The target was a bacterial toxin.

Target sequence: MKFEWDEAKNSVLKKTRNVCFEDVLVAMSEDRLLDVVPHHNQERYAHQKLFIVKIRAYVYYVPFVEDDEKIFLKNIIPSRKYQKYYTQEKSNG

Starting nanobody, numbered sequentially along the chain: QVQLVESGGGLVQPGGSLRLSCAASGFRAIFMTKNWYRQVPGQGLEWVTSINFFGKTKYADSVKGRFTVSRDNPKSTVSLQMNSLKPEDTGVYYCMAGFRGPGGYEHWGQGTQVTVSS

Predicted complex (target, then binder):
Amino acid sequence: MKFEWDEAKNSVLKKTRNVCFEDVLVAMSEDRLLDVVPHHNQERYAHQKLFIVKIRAYVYYVPFVEDDEKIFLKNIIPSRKYQKYYTQEKSNG
Amino acid sequence: QVQLVESGGGLVQPGGSLRLSCAASGFRAIFMTKNWYRQVPGQGLEWVTSINFFGKTKYADSVKGRFTVSRDNPKSTVSLQMNSLKPEDTGVYYCMAGFRGPGGYEHWGQGTQVTVSS
Repeated sequence: MKFEWDEAKNSVLKKTRNVCFEDVLVAMSEDRLLDVVPHHNQERYAHQKLFIVKIRAYVYYVPFVEDDEKIFLKNIIPSRKYQKYYTQEKSNG
Repeated sequence: QVQLVESGGGLVQPGGSLRLSCAASGFRAIFMTKNWYRQVPGQGLEWVTSINFFGKTKYADSVKGRFTVSRDNPKSTVSLQMNSLKPEDTGVYYCMAGFRGPGGYEHWGQGTQVTVSS
């Protein structure tokens, strides 16, 4: 299975959020893939799913689509929901 | 919905080989780390091996060099090649899949019996 993305989008993410799609692949390979879920807005984003990943100290969701044994990564967005969940677990621990 | 089904267990003589298979259904299962566990008579459930989405493997010391885990993403299967089997490898082998996150659910197959006996 092959990962692809728009390199122009990747450059914007590096500049504006200090993350890139390569960081997603590293996180997944190092067992920091936390969940995979359907996109919450199926009416607008049908066929999209989200990787939930931890990159460094923060948790992101990564919308993606699959096509012919390929995975196309679309964005990397901070996840307040999953970040809060991890903080709450540490406090209670 | 994630479902896991093991197969390939059986009776084999010491020194023999078996190949177990775990067929996974459900989209999420493709990305989950897959694990093999075994329930050995007289012992608790013990972890045997794991393989993540990218093919990174880990093995319990008791099986290193004898067991090889592999995966086939197009077929959504994970295989466990067991060589140089010993009587102490006898047990029920379970496929388990999950994510590392604290909210991740463990999904278990029904198990497949492996018996190593002369």

All structures and binding outcomes here are predictions, with no experimental measurements behind them.

Following G101→A in CDR3, predicted binding to the target was unaltered. The glycine had only grazed target Y86, whereas alanine rested against both L34 and Y86. A methyl group fitted there but seemed to add little, and the starting design remained the reference.

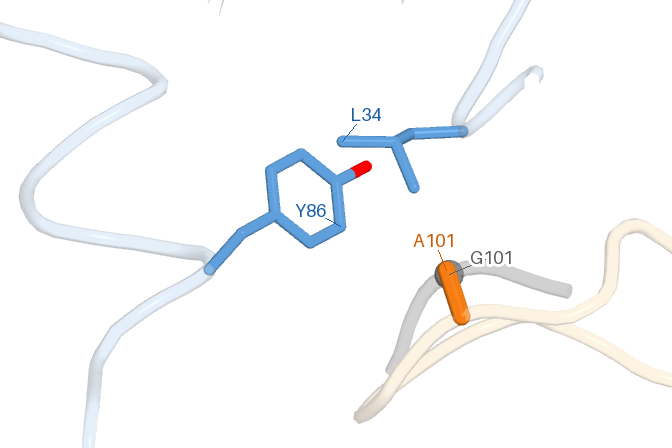
G101→A beside target L34 and Y86, with the old side chain in gray, the new one in orange and target residues in blue. Only one of the repeated predictions is pictured each time, with dashes for its possible hydrogen bonds; the description keeps to bonds found in a majority of the models.

In the presence of F54→M in CDR2, modelled binding appeared enhanced. Methionine lay against target F3, M28 and S29, just as phenylalanine had, while binder F31 lost touch with target I71. The contacts did not explain the gain, though a flexible nonpolar chain may have suited this patch better than a rigid ring. This variant became the reference.

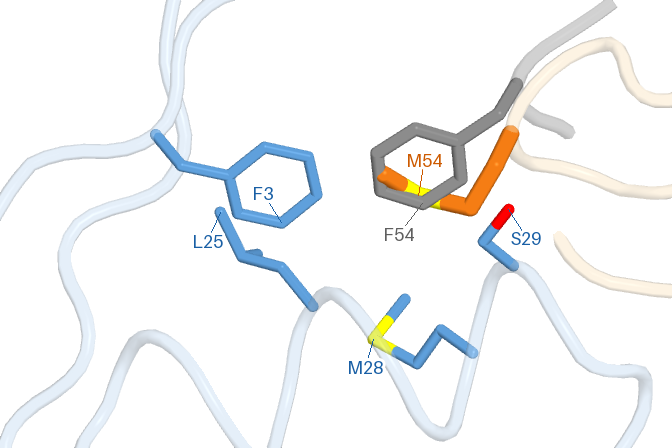
F54→M with target F3, L25, M28 and S29.

Carrying F31→T in CDR1, the binder was predicted to interact far more weakly than the reference, and could no longer be placed reliably on the target. The phenylalanine had sat against target V36, F51 and F64. Small, polar threonine was probably unable to cover this hydrophobic cluster, and the substitution was dropped.

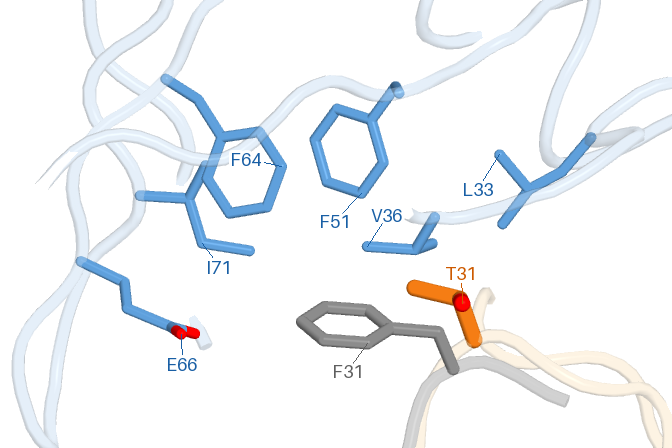
F31→T, laid onto the earlier design's pose, with target V36, F51 and F64.

For F27→M + P102→R, computed binding was unaltered. In CDR1, methionine kept the phenylalanine's contact with target K49 but not with P38. In CDR3, arginine lay against target Y86, as proline had, and also reached K90 and hydrogen-bonded to the Y85 backbone. The substitutions may have been individually neutral or may have offset each other; neither was kept.

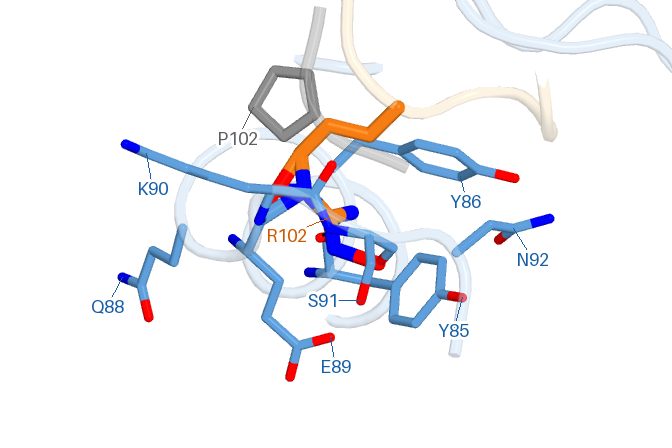
P102→R with target Y85, Y86 and K90.

With M54→H, the binder's predicted hold on the target loosened greatly, leaving no dependable binding geometry. Methionine's contacts with target F3, M28 and S29 had also been made by phenylalanine, so a ring as such was tolerated. Histidine's polarity was the likelier problem on this largely nonpolar patch. M54 stayed.

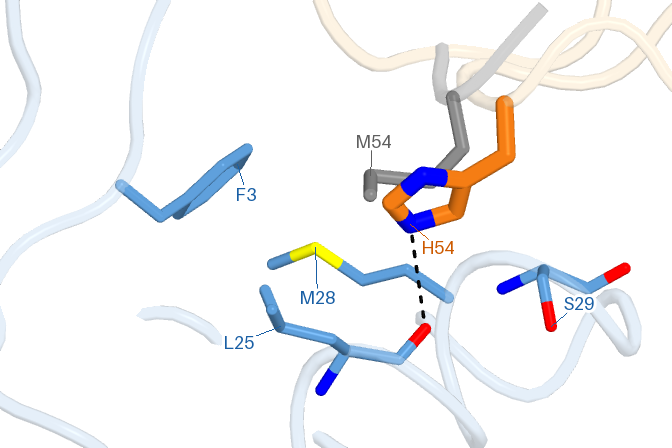
M54→H with target F3, L25, M28 and S29.

Following R100→T in CDR3, modelled binding was essentially unchanged. Arginine had only brushed target L34, while threonine hydrogen-bonded to the backbone of D31 and L33. Binder F53 meanwhile lost contact with target M28. The long, charged side chain seemed dispensable, but the new bonds brought no net gain and the reference stood.

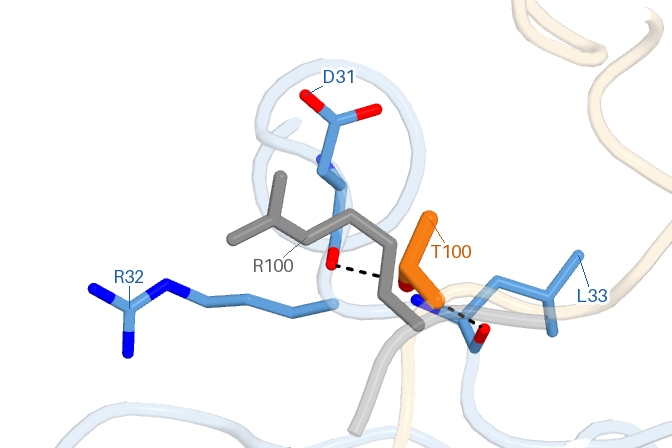
R100→T with target D31, R32 and L33.

In the presence of G103→A, predicted binding appeared unaffected. This CDR3 glycine had scarcely reached target Y85, and alanine settled against Y86. As at position 101, a small added contact made no evident difference, and it was not carried forward.

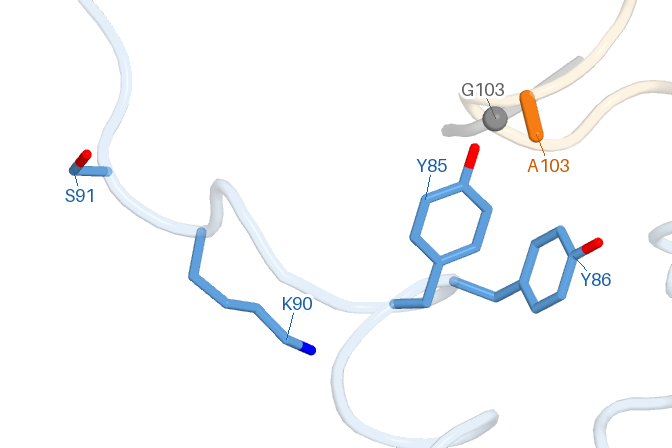
G103→A with target Y85 and Y86.

Carrying F31→L + G101→D, the binder formed a weaker computed interaction than the reference. Leucine retained target V36 and F51 but lost F64, which binder F27 now touched. Where glycine had made no stable contact, aspartate formed a main-chain hydrogen bond with target L34 and both touched and hydrogen-bonded to Y86, but it also lay near the negative D35. Poorer hydrophobic coverage, charge repulsion or both could have been responsible. The pair was discarded.

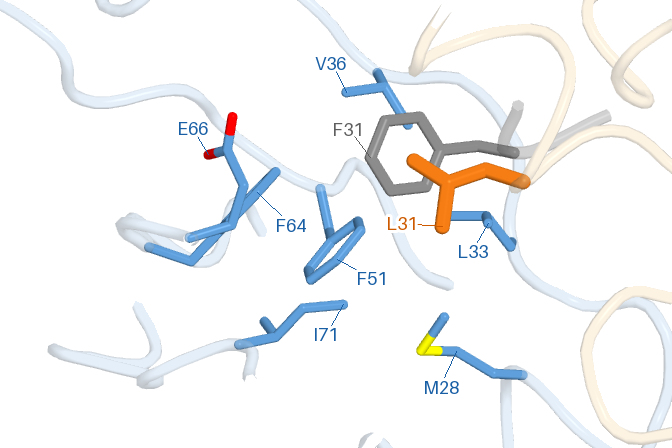
F31→L with target V36, F51 and F64.

For F31→Y + G101→Y, the calculation gave tighter binding. Y31 preserved the ring's contacts with target V36, F51 and F64 and added hydrogen bonds to K49 and E66, as suits a hydrophobic patch with a charged rim. Y101 lay against target L34 and Y86, which glycine had not steadily engaged. Binder F27 also gained target V36, and binder F53 gained L33 and F51. The credit could not be divided between the tyrosines, and both entered the new reference.

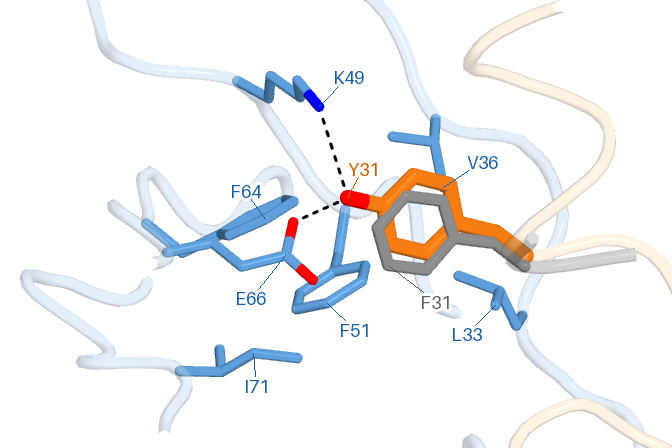
F31→Y with target V36, K49, F51, F64 and E66.

With P102→Y, the predicted hold on the target was unchanged. In this reference, proline only skimmed target Y86, T87, Q88 and K90, and tyrosine leaned on E89 instead. Position 102 seemed peripheral, and proline was retained.

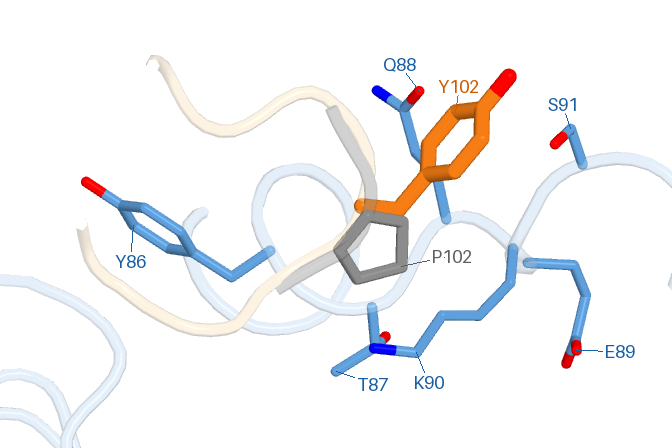
P102→Y with target Y86, T87, Q88, E89 and K90.

Following R28→A + R100→A, predicted binding was enhanced. In CDR1, position 28 exchanged a salt bridge with target D35 for nonpolar contact with V36. Position 100 left target D31, rested against L34 and formed a main-chain hydrogen bond with L33, while binder Y101 gained one with L34. Binder F27 lost target V36, and binder F53 lost L33 and F51. Removing the long side chains may have let CDR3 pair more closely with the target strand, though neither substitution was tested alone. This variant became the reference.

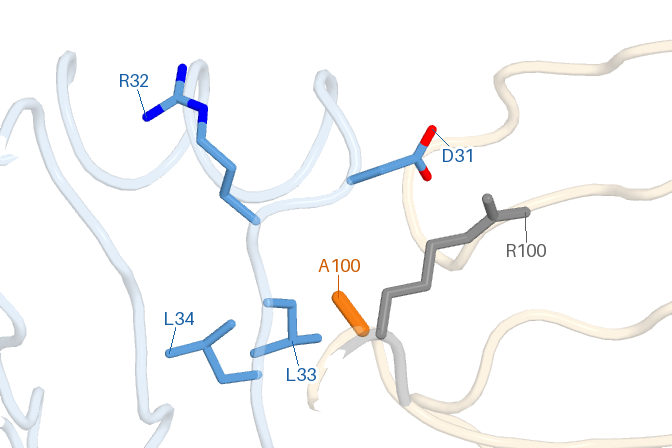
R100→A with target D31, R32, L33 and L34.

In the presence of A100→S, modelled binding appeared unaffected. Serine kept the main-chain bond with target L33 and traded alanine's contact with L34 for hydrogen bonds to the D31 and L33 backbone. Either small residue seemed compatible with the backbone pairing, and alanine stayed.

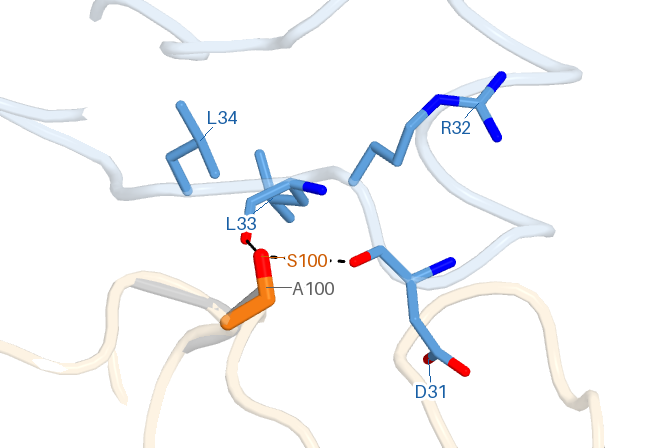
A100→S with target D31, R32, L33 and L34.

Carrying Y31→E + F99→W, the binder was predicted to interact far more weakly than the reference. Glutamate kept target V36 and formed a salt bridge with K49, but gave up F51 and F64 and sat near the like-charged E66. In CDR3, tryptophan covered target L33 through V36 just as phenylalanine had. However, binder A100 lost its hold on target L33 and L34, and binder M54 lost L25. Losing the ring at 31 was a plausible cause, although the bulkier W99 may also have shifted the loop. Neither was kept.

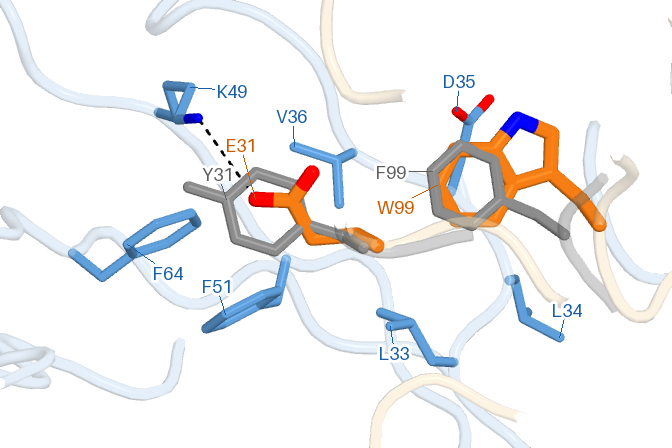
Y31→E + F99→W with target L33, L34, D35, V36, K49, F51 and F64.

For F27→I + N52→H, computed binding was much weaker. Isoleucine retained target P38 and K49 but lost V37. In CDR2, asparagine had hydrogen-bonded to target D31 and the S29 backbone, whereas histidine bonded only to the M28 backbone. The salt bridge from binder K58 to target D31 disappeared, as did binder A100's contacts with L33 and L34. New contacts from binder F53 to target F3 and from binder A100 to target D31 did not compensate. Disruption of the polar network around D31 was a likely, though not isolated, cause. The reference stood.

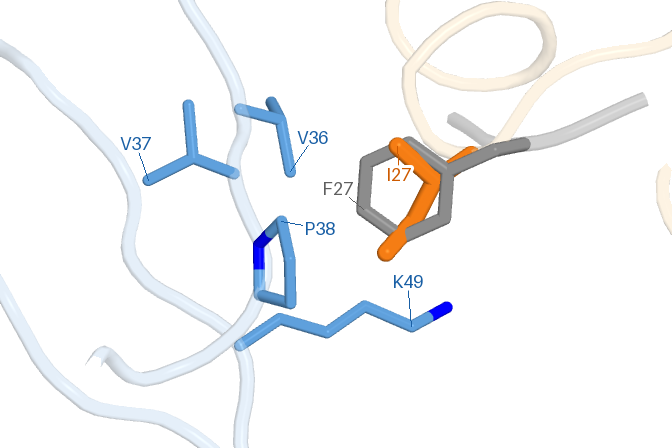
F27→I with target V36, V37, P38 and K49.

With F99→G + Y101→I, the predicted hold loosened sharply. Phenylalanine had spanned target L33 through V36, and glycine hardly reached L33. Isoleucine still touched L34 but lost the tyrosine's contacts with Y85 and Y86 and its hydrogen bonds. Binder A100 also let go of target L33 and L34. Despite scattered gains by binder F27, Y31 and M32, removing both rings probably left CDR3 without its main supports. The pair was dropped.

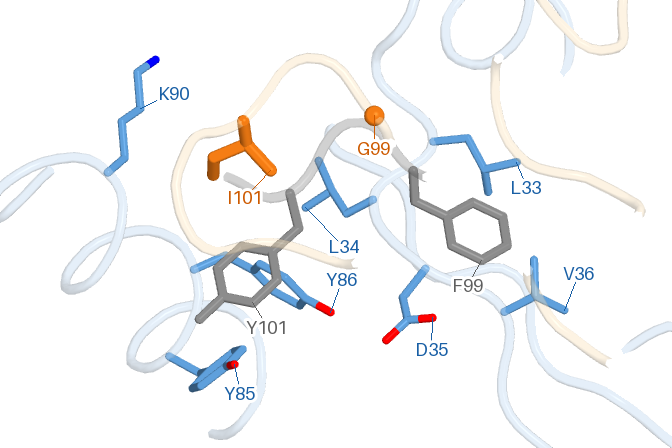
F99→G + Y101→I with target L33, L34, D35, V36, Y85 and Y86.

Following Y101→F, predicted binding was unaltered. Phenylalanine kept the main-chain bond with target L34 and the contacts with L34, Y85 and Y86, losing only the hydrogen bond to the Y85 backbone. The hydroxyl therefore seemed dispensable at this position, though Y101 remained in the reference.

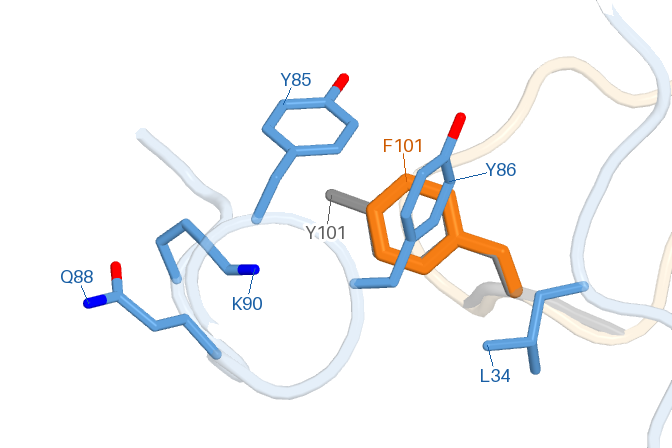
Y101→F with target L34, Y85 and Y86.

In the presence of Y31→T + Y101→R, modelled binding appeared diminished. Of Y31's partners on the target, threonine kept only V36. Arginine still touched target L34 and Y86, hydrogen-bonded to the L34 backbone and gained a salt bridge with D35, but lost Y85. Binder A100 lost target L33 and L34, while binder F53 gained F51. The decline agreed with the earlier threonine at 31, although arginine's share was unknown. Neither was carried forward.

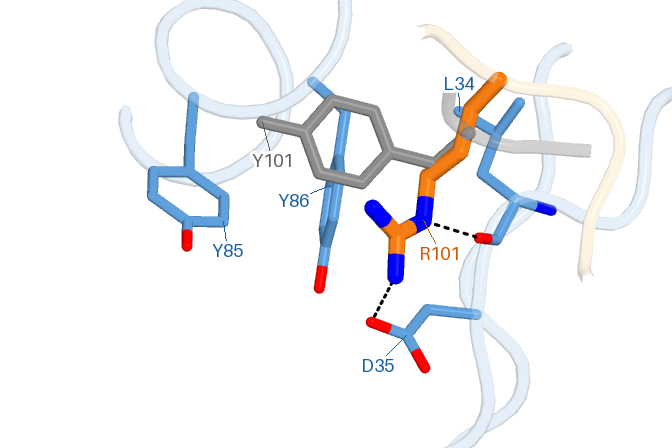
Y101→R with target L34, D35, Y85 and Y86.

Carrying F27→E + Y101→D, the binder formed a weaker predicted interaction than the reference. Glutamate made a salt bridge with target K49 but gave up V37 and P38. Aspartate touched Y86 and paired with K90, but lost L34 and Y85. Binder A28 and A100 also lost target V36 and L34, respectively, while binder F53 gained F51. Exposed salt bridges were apparently poor replacements for nonpolar contact and backbone pairing, and the reference stood.

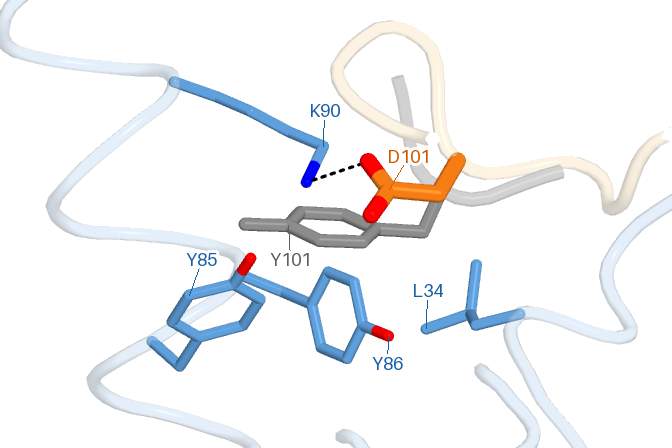
Y101→D with target L34, Y85, Y86 and K90.

The best design overall carried R28→A + F31→Y + F54→M + R100→A + G101→Y. It was predicted to bind far better than the start, with a confidently modelled interface.

Final sequence: QVQLVESGGGLVQPGGSLRLSCAASGFAAIYMTKNWYRQVPGQGLEWVTSINFMGKTKYADSVKGRFTVSRDNPKSTVSLQMNSLKPEDTGVYYCMAGFAYPGGYEHWGQGTQVTVSS

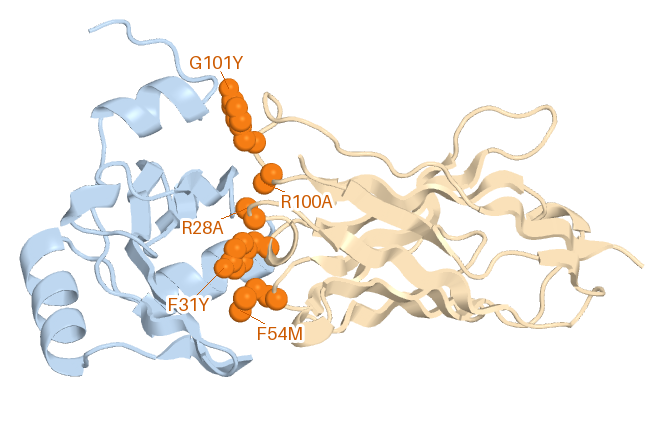
The final complex, with the target in pale blue, the binder in pale orange and the side chains that differ from the start as orange spheres.

The predictions favored a binder that covered this target's hydrophobic patches and paired with its exposed strand. Binder position 31 did best with an aromatic ring against target V36, F51 and F64, with tyrosine also reaching K49 and E66. Position 54 favored a nonpolar side chain, preferably methionine, against target F3, L25, M28 and S29. In CDR3, the favored arrangement was F99 along target L33 through V36, alanine or serine at 100, and tyrosine or phenylalanine at 101 against target L34, Y85 and Y86, with the main chain at 100 and 101 bonding to L33 and L34.

Around this core, binder F27 and A28 supplied further nonpolar contact, binder N52 and K58 engaged target D31, and binder K56 paired with target E30. Positions 102 and 103 tolerated the changes tried, without benefit. The predictions argued against threonine at 31 and histidine at 54 and, less directly because the substitutions were paired, against disturbing N52, stripping the CDR3 rings, placing acids near target D35 or E66, or trading aromatic contact for salt bridges.